# Reshaping a nanobody against a winged helix-turn-helix regulator

A methionine at the end of a helix, just where the chain turns into a short loop, is the landmark of this site. It belongs to our target, a winged helix-turn-helix transcriptional regulator from Bacteroidota, of which this sequence may be one domain.

Target: MSNVKFVEPVNDPVKAKNDPVNDQVNDSVKSKILQHLKQNPKANYRELADKTGFSTATIKRHIQELKKMRIIERIGSDKTGYWKIVD

Starting nanobody (VHH): EVQLVESGGGLVQPGGSLRLSCAASGRTFGRHNVGWFRQAPGKGRELVASITSNGGRTYYPDSVEGRFTISRDNAKRMVYLQMNSLRAEDTAVYYCAAALVDSSGNLRFYWGQGTQVTVSS

Folding the sequences together gives this model.
Amino acid sequence: MSNVKFVEPVNDPVKAKNDPVNDQVNDSVKSKILQHLKQNPKANYRELADKTGFSTATIKRHIQELKKMRIIERIGSDKTGYWKIVD
Amino acid sequence: EVQLVESGGGLVQPGGSLRLSCAASGRTFGRHNVGWFRQAPGKGRELVASITSNGGRTYYPDSVEGRFTISRDNAKRMVYLQMNSLRAEDTAVYYCAAALVDSSGNLRFYWGQGTQVTVSS
Repeated sequence: MSNVKFVEPVNDPVKAKNDPVNDQVNDSVKSKILQHLKQNPKANYRELADKTGFSTATIKRHIQELKKMRIIERIGSDKTGYWKIVD
Repeated sequence: EVQLVESGGGLVQPGGSLRLSCAASGRTFGRHNVGWFRQAPGKGRELVASITSNGGRTYYPDSVEGRFTISRDNAKRMVYLQMNSLRAEDTAVYYCAAALVDSSGNLRFYWGQGTQVTVSS
């Protein structure tokens, strides 16, 4: 997969009644991932899938998107490291 | 809250260059990571460059690396995309987007309205 798609999550309805029209996109899948990483920075893809209800493929895809936007950063190794939420 | 306005799009021949600008308003712009996205008709938006809030790290997909350069000037609340060696496949509407994790832990993107880039002979 050569590009990363940033679109509204299909599986999480936007609470659009109070959202600005088309000025702001609520990415609830990424938000759920970030909330769990804040509590458990060492969570692996399976743990995130279990906690969020998404597939591991979905989790992996959204993690890569968060990395490419530099919202999260891997600190240390794939086995013993952790995810840092940047800013 | 951040508001974004893109400019600098236009018609250019293959091999040419354009520089896109993203002008931001809002007190917190310096805390936002910024991405440039593009969207061709009937396709999803594709990230083509990103830059951290302090400008220290960037990202480019392989399709544009070496041709596109993102930069920012937080004092002027501007983000730029320099596009060189343009190809027909770069034709799209280009959007800047600012991203912030809010105090509730939610990821919010704030999008501009877009600027058209057309690469054609």

Both chains are numbered sequentially, without an antibody scheme. All structures and outcomes here are computed, not measured, with each effect read from a comparison of modelled interfaces.

The methionine is target Met69. The binder's framework residues Phe37 and Leu47 rest against it, while Asn33 in CDR1 and Ser50 in CDR2 hydrogen-bond to the backbone running from target Lys68 to Arg70. CDR3 lies along another target helix, which bears Lys30, Ser31, Leu34 and Gln35. Each candidate is built on and compared with the template, meaning the best design so far.

## 1. A99G+F109H

Under A99G+F109H, the interface is predicted to weaken. Both swaps are in CDR3, where Ala99 only grazes the target but Phe109 leans on target Phe6 and Met69 and pairs backbones with Val25. His109 keeps Phe6 and bonds to the Val7 backbone, giving up Met69 and Val25. A polar ring may suit this greasy spot less well, though Gly99 could also loosen the loop.

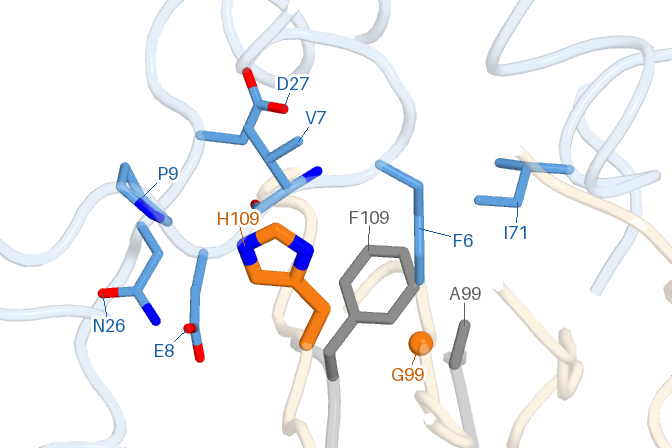
F109H and A99G near target Phe6, Val7 and Glu8, with old side chains gray, new ones orange and target residues blue. Throughout, dashed lines are the polar contacts of just the one model drawn; some don't hold up in repeat predictions, and the text doesn't count them.

## 2. S50W

Of the template and the S50W variant, the better predicted binder is the template. Ser50 bonds to the target's Lys68 backbone and touches Met69. Tryptophan bonds to the Met69 backbone instead, but its neighbors let go: binder Asn33 loses target Arg70, Phe37 loses Met69, and Leu47 loses Lys68. The indole probably crowds a tight junction.

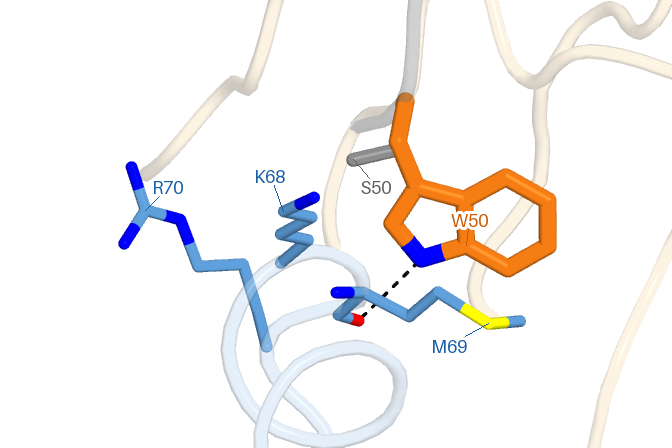
S50W beside target Lys68, Met69 and Arg70, with the old binder laid onto the new pose.

## 3. S50R+L107Y

S50R+L107Y is likely a large setback. The model finds no convincing placement for the binder, so there are no new contacts to read. Both swaps enlarge an interface residue, including CDR3's Leu107, which normally nestles against target Lys30 and Ile71. Crowding is plausible at either position.

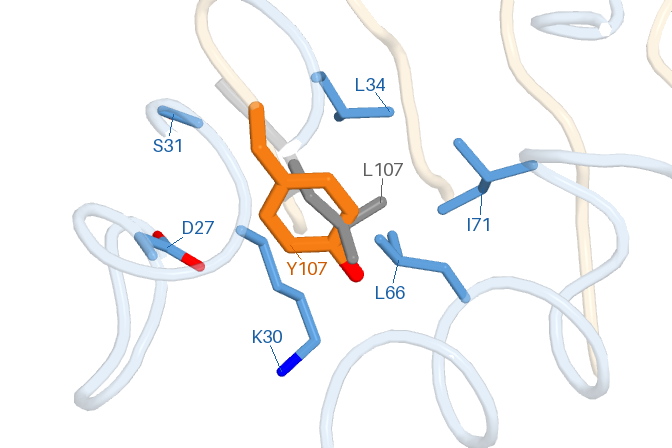
L107Y among target Lys30, Ser31, Leu34 and Ile71.

## 4. N33W+L107V

For N33W+L107V, the computed consequence is a large loss. Trp33 holds target Met69 but drops asparagine's bond to the Arg70 backbone. Val107 trades target Ile71 for the helix around Leu34. The binder moves, with Ser50 losing its grip and Phe37 leaving target Met69. I suspect the bulky tryptophan, but the swaps are not separated here.

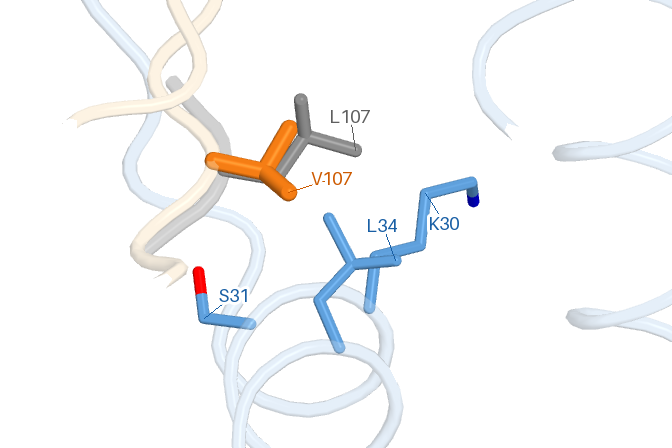
L107V beside target Lys30, Ser31 and Leu34, with the old binder laid onto the new pose.

## 5. G56R+G105L+F109M

Carrying G56R+G105L+F109M, the binder is predicted to bind better than the template. In CDR3, Gly105 hardly reaches the target, whereas leucine lies across target Leu34, Gln35 and Lys38. Met109 gives up phenylalanine's contacts and merely brushes target residues 23 to 25. Position 56 in CDR2 makes no lasting contact before or after. Covering the helix with leucine is the likeliest benefit, though it isn't isolated. All three swaps enter the template.

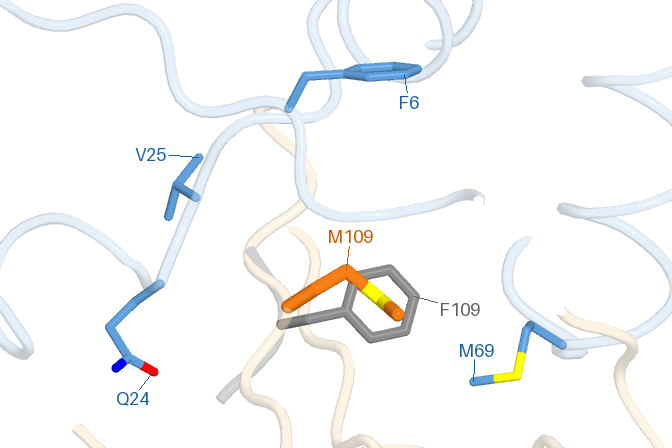
F109M near target Phe6, Gln24, Val25 and Met69.

## 6. N33Y+S53Y+Y59D

With N33Y+S53Y+Y59D, the modelled interface becomes weaker. Tyr33 keeps the bond to target Arg70 but loses the one to Met69, and CDR2's Tyr53, like the serine, only skims target Asp87. Asp59, also in CDR2, exchanges tyrosine's contact with target Lys68 for a salt bridge to Arg70. As the binder resettles, Phe37 and Leu47 both leave target Met69, a loss the new charge pair apparently cannot repay.

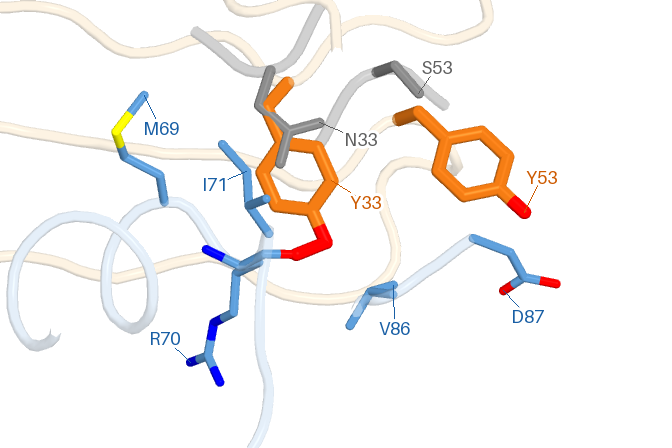
N33Y and S53Y near target Met69, Arg70, Ile71 and Asp87.

## 7. L105M+N106D+L107V

Between the template and the L105M+N106D+L107V variant, the prediction favors neither. Met105 keeps leucine's contacts and extends to target Ile85, while Asp106 preserves asparagine's contact with target Ser31 and bond to Gln35. Val107 again exchanges target Ile71 for Leu34. The binder shifts, and framework Arg45 pairs with target Glu65 but also nears the positive Lys30. Gains and losses seem to cancel, and the template stays.

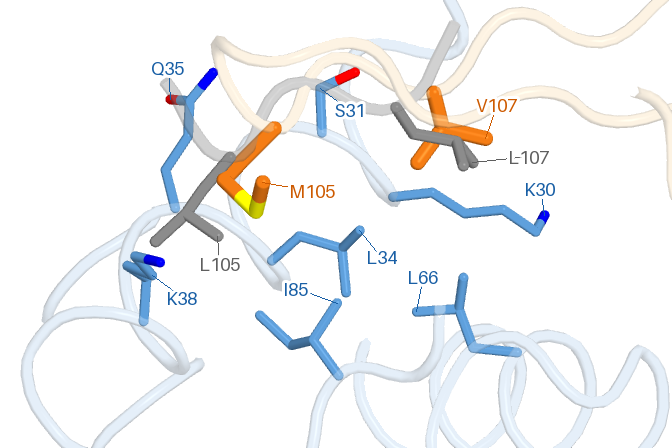
L107V and L105M along target Lys30, Ser31, Leu34, Gln35, Lys38 and Ile85.

## 8. S50R+S53K

S50R+S53K is likely a step back. Lys53 forms a salt bridge with target Asp87, which serine scarcely reached. Arg50, however, abandons target Lys68 and Met69 for Arg70, and in the altered pose binder Asn33 loses its backbone bonds and its contact with target Ile71. Again a large residue at 50 seems to unseat its neighbors.

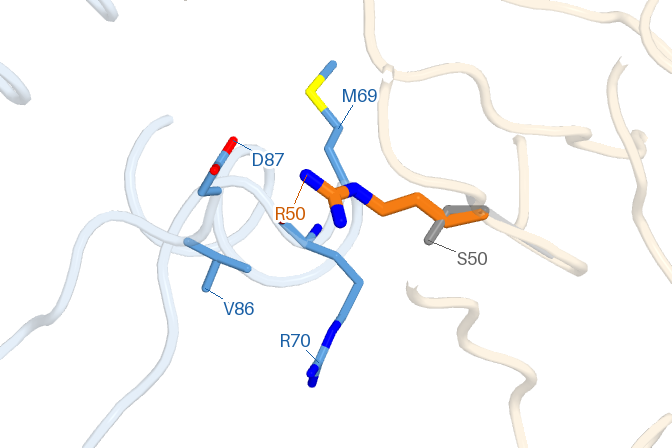
S50R near target Met69, Arg70 and Asp87, with the old binder laid onto the new pose.

## 9. Y59K

The predicted effect of Y59K on complex formation is a large loss. Tyr59 rests against target Lys68, whereas lysine leaves it and lands beside target Arg70, already close to binder Arg57. Binder Ser50 also slips off target Met69. Losing the ring while adding positive charge to a basic patch probably explains the damage.

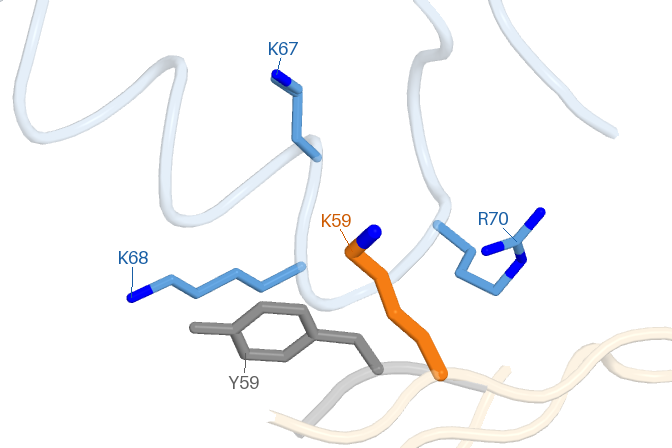
Y59K near target Lys67, Lys68 and Arg70.

## 10. V34A+L105M+L107I

With V34A+L105M+L107I, the binder is expected to bind much like the template. Its CDR1 position 34 only grazes target Met69 either way. Met105 again reaches target Ile85, and Ile107 keeps Lys30 and Ile71 while adding Leu34 and a backbone bond to Asp27. The binder moves somewhat, and the contacts don't explain why these additions bring no net gain. None of the swaps is kept.

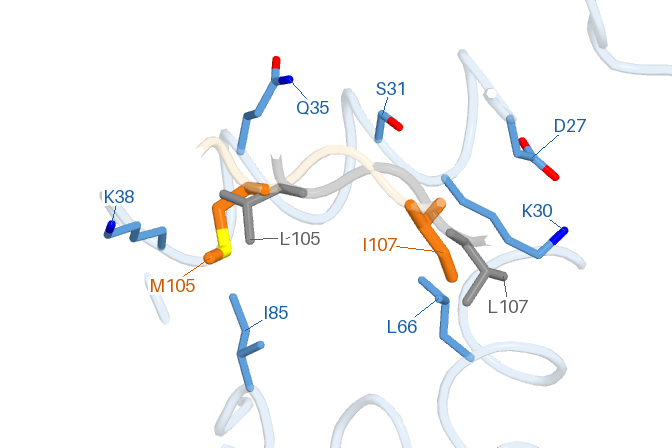
L107I and L105M near target Asp27, Lys30, Ser31, Gln35, Lys38 and Ile85.

## 11. M109F

Under M109F, the interface is predicted to strengthen. Where methionine made only glancing contact, the restored phenylalanine meets target Phe6 and Asp27 and recovers the backbone pairing with Val25. Binder Leu47 also reaches target Phe6, and Leu105 reaches Ile85. A rigid ring presumably seats this end of CDR3 better, which suggests candidate 5 succeeded despite its methionine. Phe109 joins Arg56 and Leu105 in the template.

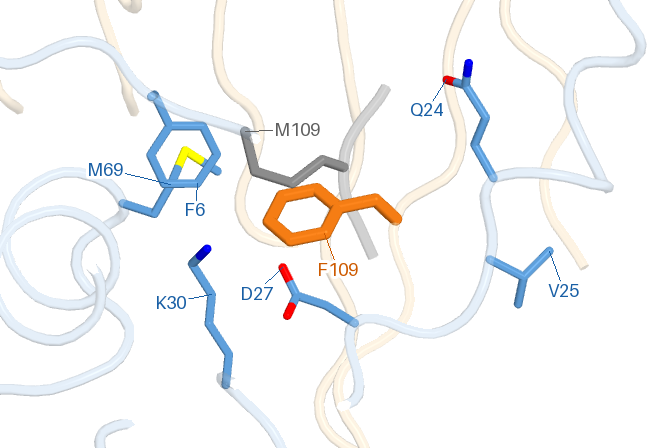
M109F near target Phe6, Val25, Asp27 and Met69.

## 12. N33Q+T52D+S104Y

Of the template and the N33Q+T52D+S104Y variant, neither is the better predicted binder. Gln33 still bonds to the target's Arg70 backbone, with Val86 replacing Met69 as its other partner. In CDR2, Asp52 all but loses threonine's contact with target Arg70, despite the opposite charge. Tyr104 in CDR3 bonds to target Gln35 through its main chain just as serine does, so the ring adds nothing visible. The template is unchanged.

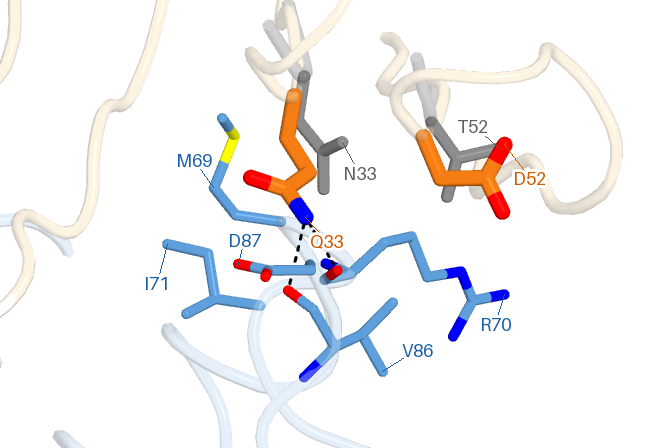
N33Q and T52D near target Met69, Arg70, Ile71 and Val86.

## 13. R57M+Y59S

R57M+Y59S is likely a setback. Met57 lies against target Arg70, relieving a like-charge encounter but forfeiting arginine's salt bridge to target Glu73. Ser59 still touches target Lys68, with much less surface than tyrosine offers. Either the lost bridge or the lost ring could account for the decline.

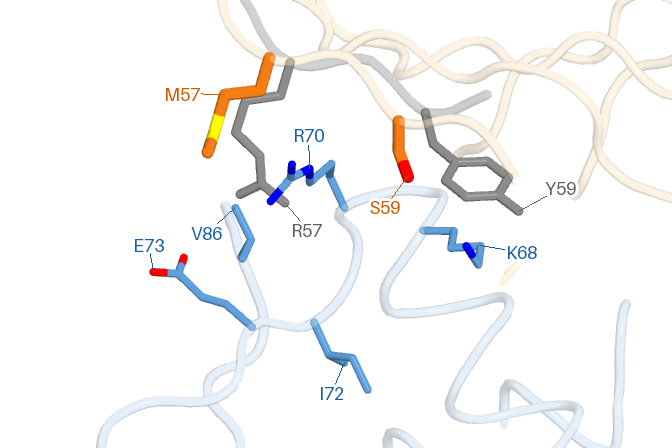
R57M and Y59S near target Lys68, Arg70 and Glu73.

## 14. L105R+N106T

For L105R+N106T, the modelled consequence is a loss. Arg105 retains only target Lys38, a like-charged partner, and leaves Leu34, Gln35 and Ile85. Thr106 drops the hydrogen bond to target Gln35. The binder slides and its Val101 also comes off target Leu34, so CDR3 appears to be peeling away from the helix.

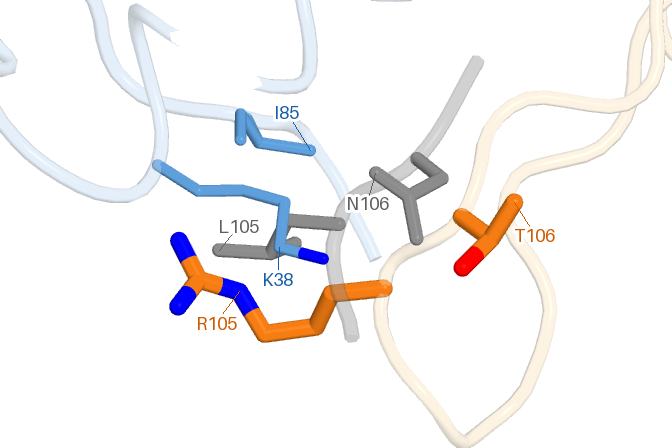
L105R and N106T near target Lys38 and Ile85, with the old binder laid onto the new pose.

## 15. N106D+L107I

Carrying N106D+L107I, the binder is predicted to outdo the template. Asp106 keeps the bond to target Gln35 and adds contact with Ser31. Ile107 loses a backbone bond to target Asp27 but gains Leu34 while holding Lys30 and Ile71. The binder shifts away from target Phe6, and its Arg45 forms a salt bridge with target Asp23.

A snugger fit on the helix may be the reason. Each swap appeared earlier in a neutral combination, so neither earns the credit alone. Both pass into the template.

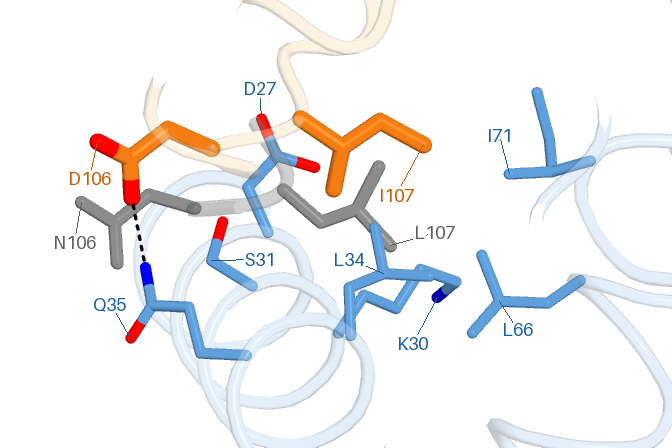
L107I and N106D along target Lys30, Ser31, Leu34, Gln35 and Ile71.

## 16. D106T+I107S

With D106T+I107S, the computed interface becomes far weaker. Thr106 loses target Ser31 and Gln35, while Ser107 retains only Leu34, releasing Lys30, Ser31 and Ile71. The binder adopts a different pose altogether. Removing a hydrogen bond and a hydrophobic anchor together probably leaves this stretch of CDR3 with too little hold.

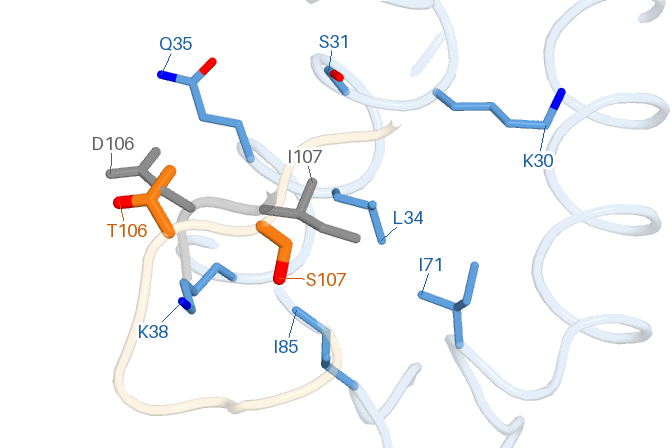
I107S and D106T near target Lys30, Ser31, Leu34, Gln35, Lys38 and Ile71.

## 17. S50Y

Between the template and the S50Y variant, the prediction favors the template by a wide margin. Serine's fit against target Lys68 and Met69 gives way to a complex the model cannot place reliably. Taken with tryptophan and arginine, tyrosine suggests there is little room for a large side chain here.

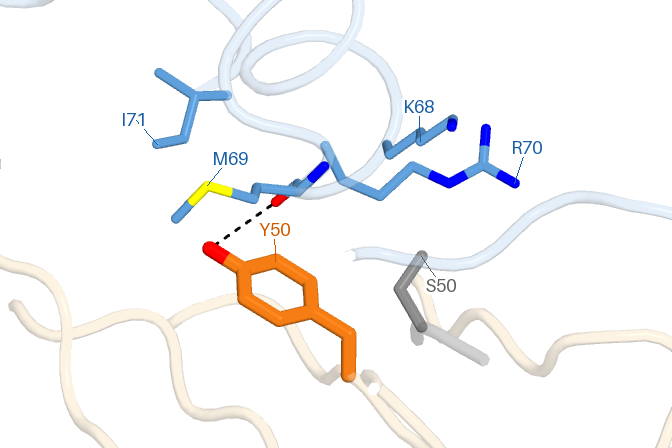
S50Y beside target Lys68, Met69, Arg70 and Ile71.

## 18. L105I

L105I is likely a wash. Isoleucine stays on target Leu34 and Gln35 and adds a main-chain bond to Gln35, but no longer reaches Lys38 or Ile85. Binder Val101 loses target Leu34 and Ile71. Hydrophobic cover over the helix seems to matter more than its exact shape, and the template keeps leucine.

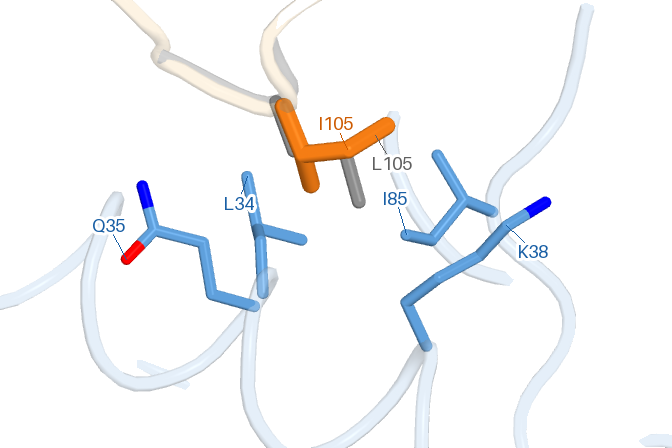
L105I near target Leu34, Gln35, Lys38 and Ile85.

## 19. T52S+L105Q

The predicted result of T52S+L105Q for the complex is a loss. Ser52, a methyl group short of threonine, no longer holds target Arg70. Gln105 still spans target Leu34, Gln35 and Lys38 but misses Ile85, and the repositioned binder loses the bridge from its Arg45 to target Asp23. A polar amide may cover target Leu34 poorly, though either swap could be responsible.

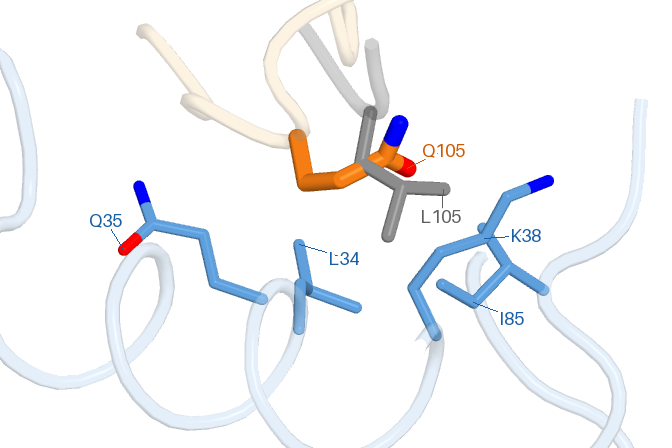
L105Q near target Leu34, Gln35, Lys38 and Ile85.

## The best design and what the target wants

The best design is candidate 15, which differs from the start by G56R+G105L+N106D+L107I. It is predicted to bind far better than the starting nanobody, with a confidently modelled interface.

Final sequence: EVQLVESGGGLVQPGGSLRLSCAASGRTFGRHNVGWFRQAPGKGRELVASITSNGRRTYYPDSVEGRFTISRDNAKRMVYLQMNSLRAEDTAVYYCAAALVDSSLDIRFYWGQGTQVTVSS

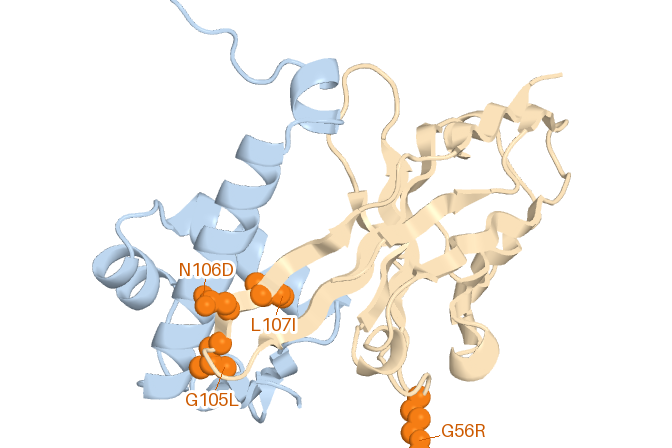
The whole final complex, with the target pale blue, the binder pale orange and side chains that differ from the start as orange spheres.

The predictions favor a binder that holds two neighboring patches. At target Lys68 to Ile71, they favor a small Ser50 and an amide at 33, both bonding to the exposed backbone, with binder Phe37 and Leu47 covering target Met69. Around these, the favored CDR2 keeps Thr52 against target Arg70, Arg57 paired with target Glu73, and the ring of Tyr59 against target Lys68.

Along the target helix from Lys30 to Lys38, they favor a hydrophobic side chain at binder position 105, where leucine, isoleucine and methionine appear comparable. Position 106 wants aspartate or asparagine to bond with target Gln35, and 107 wants a branched hydrophobe, best as isoleucine alongside Asp106. At 109, phenylalanine is preferred to methionine. Binder Arg56 is carried along with no demonstrated role.

The predictions argue most clearly against bulk at binder position 50 and lysine at 59. Less directly, since these swaps came in combinations, they discourage aromatics at 33, polar residues at 105 or 107, and threonine at 106. New salt bridges at the rim do not appear to compensate for loosening the hold around target Met69.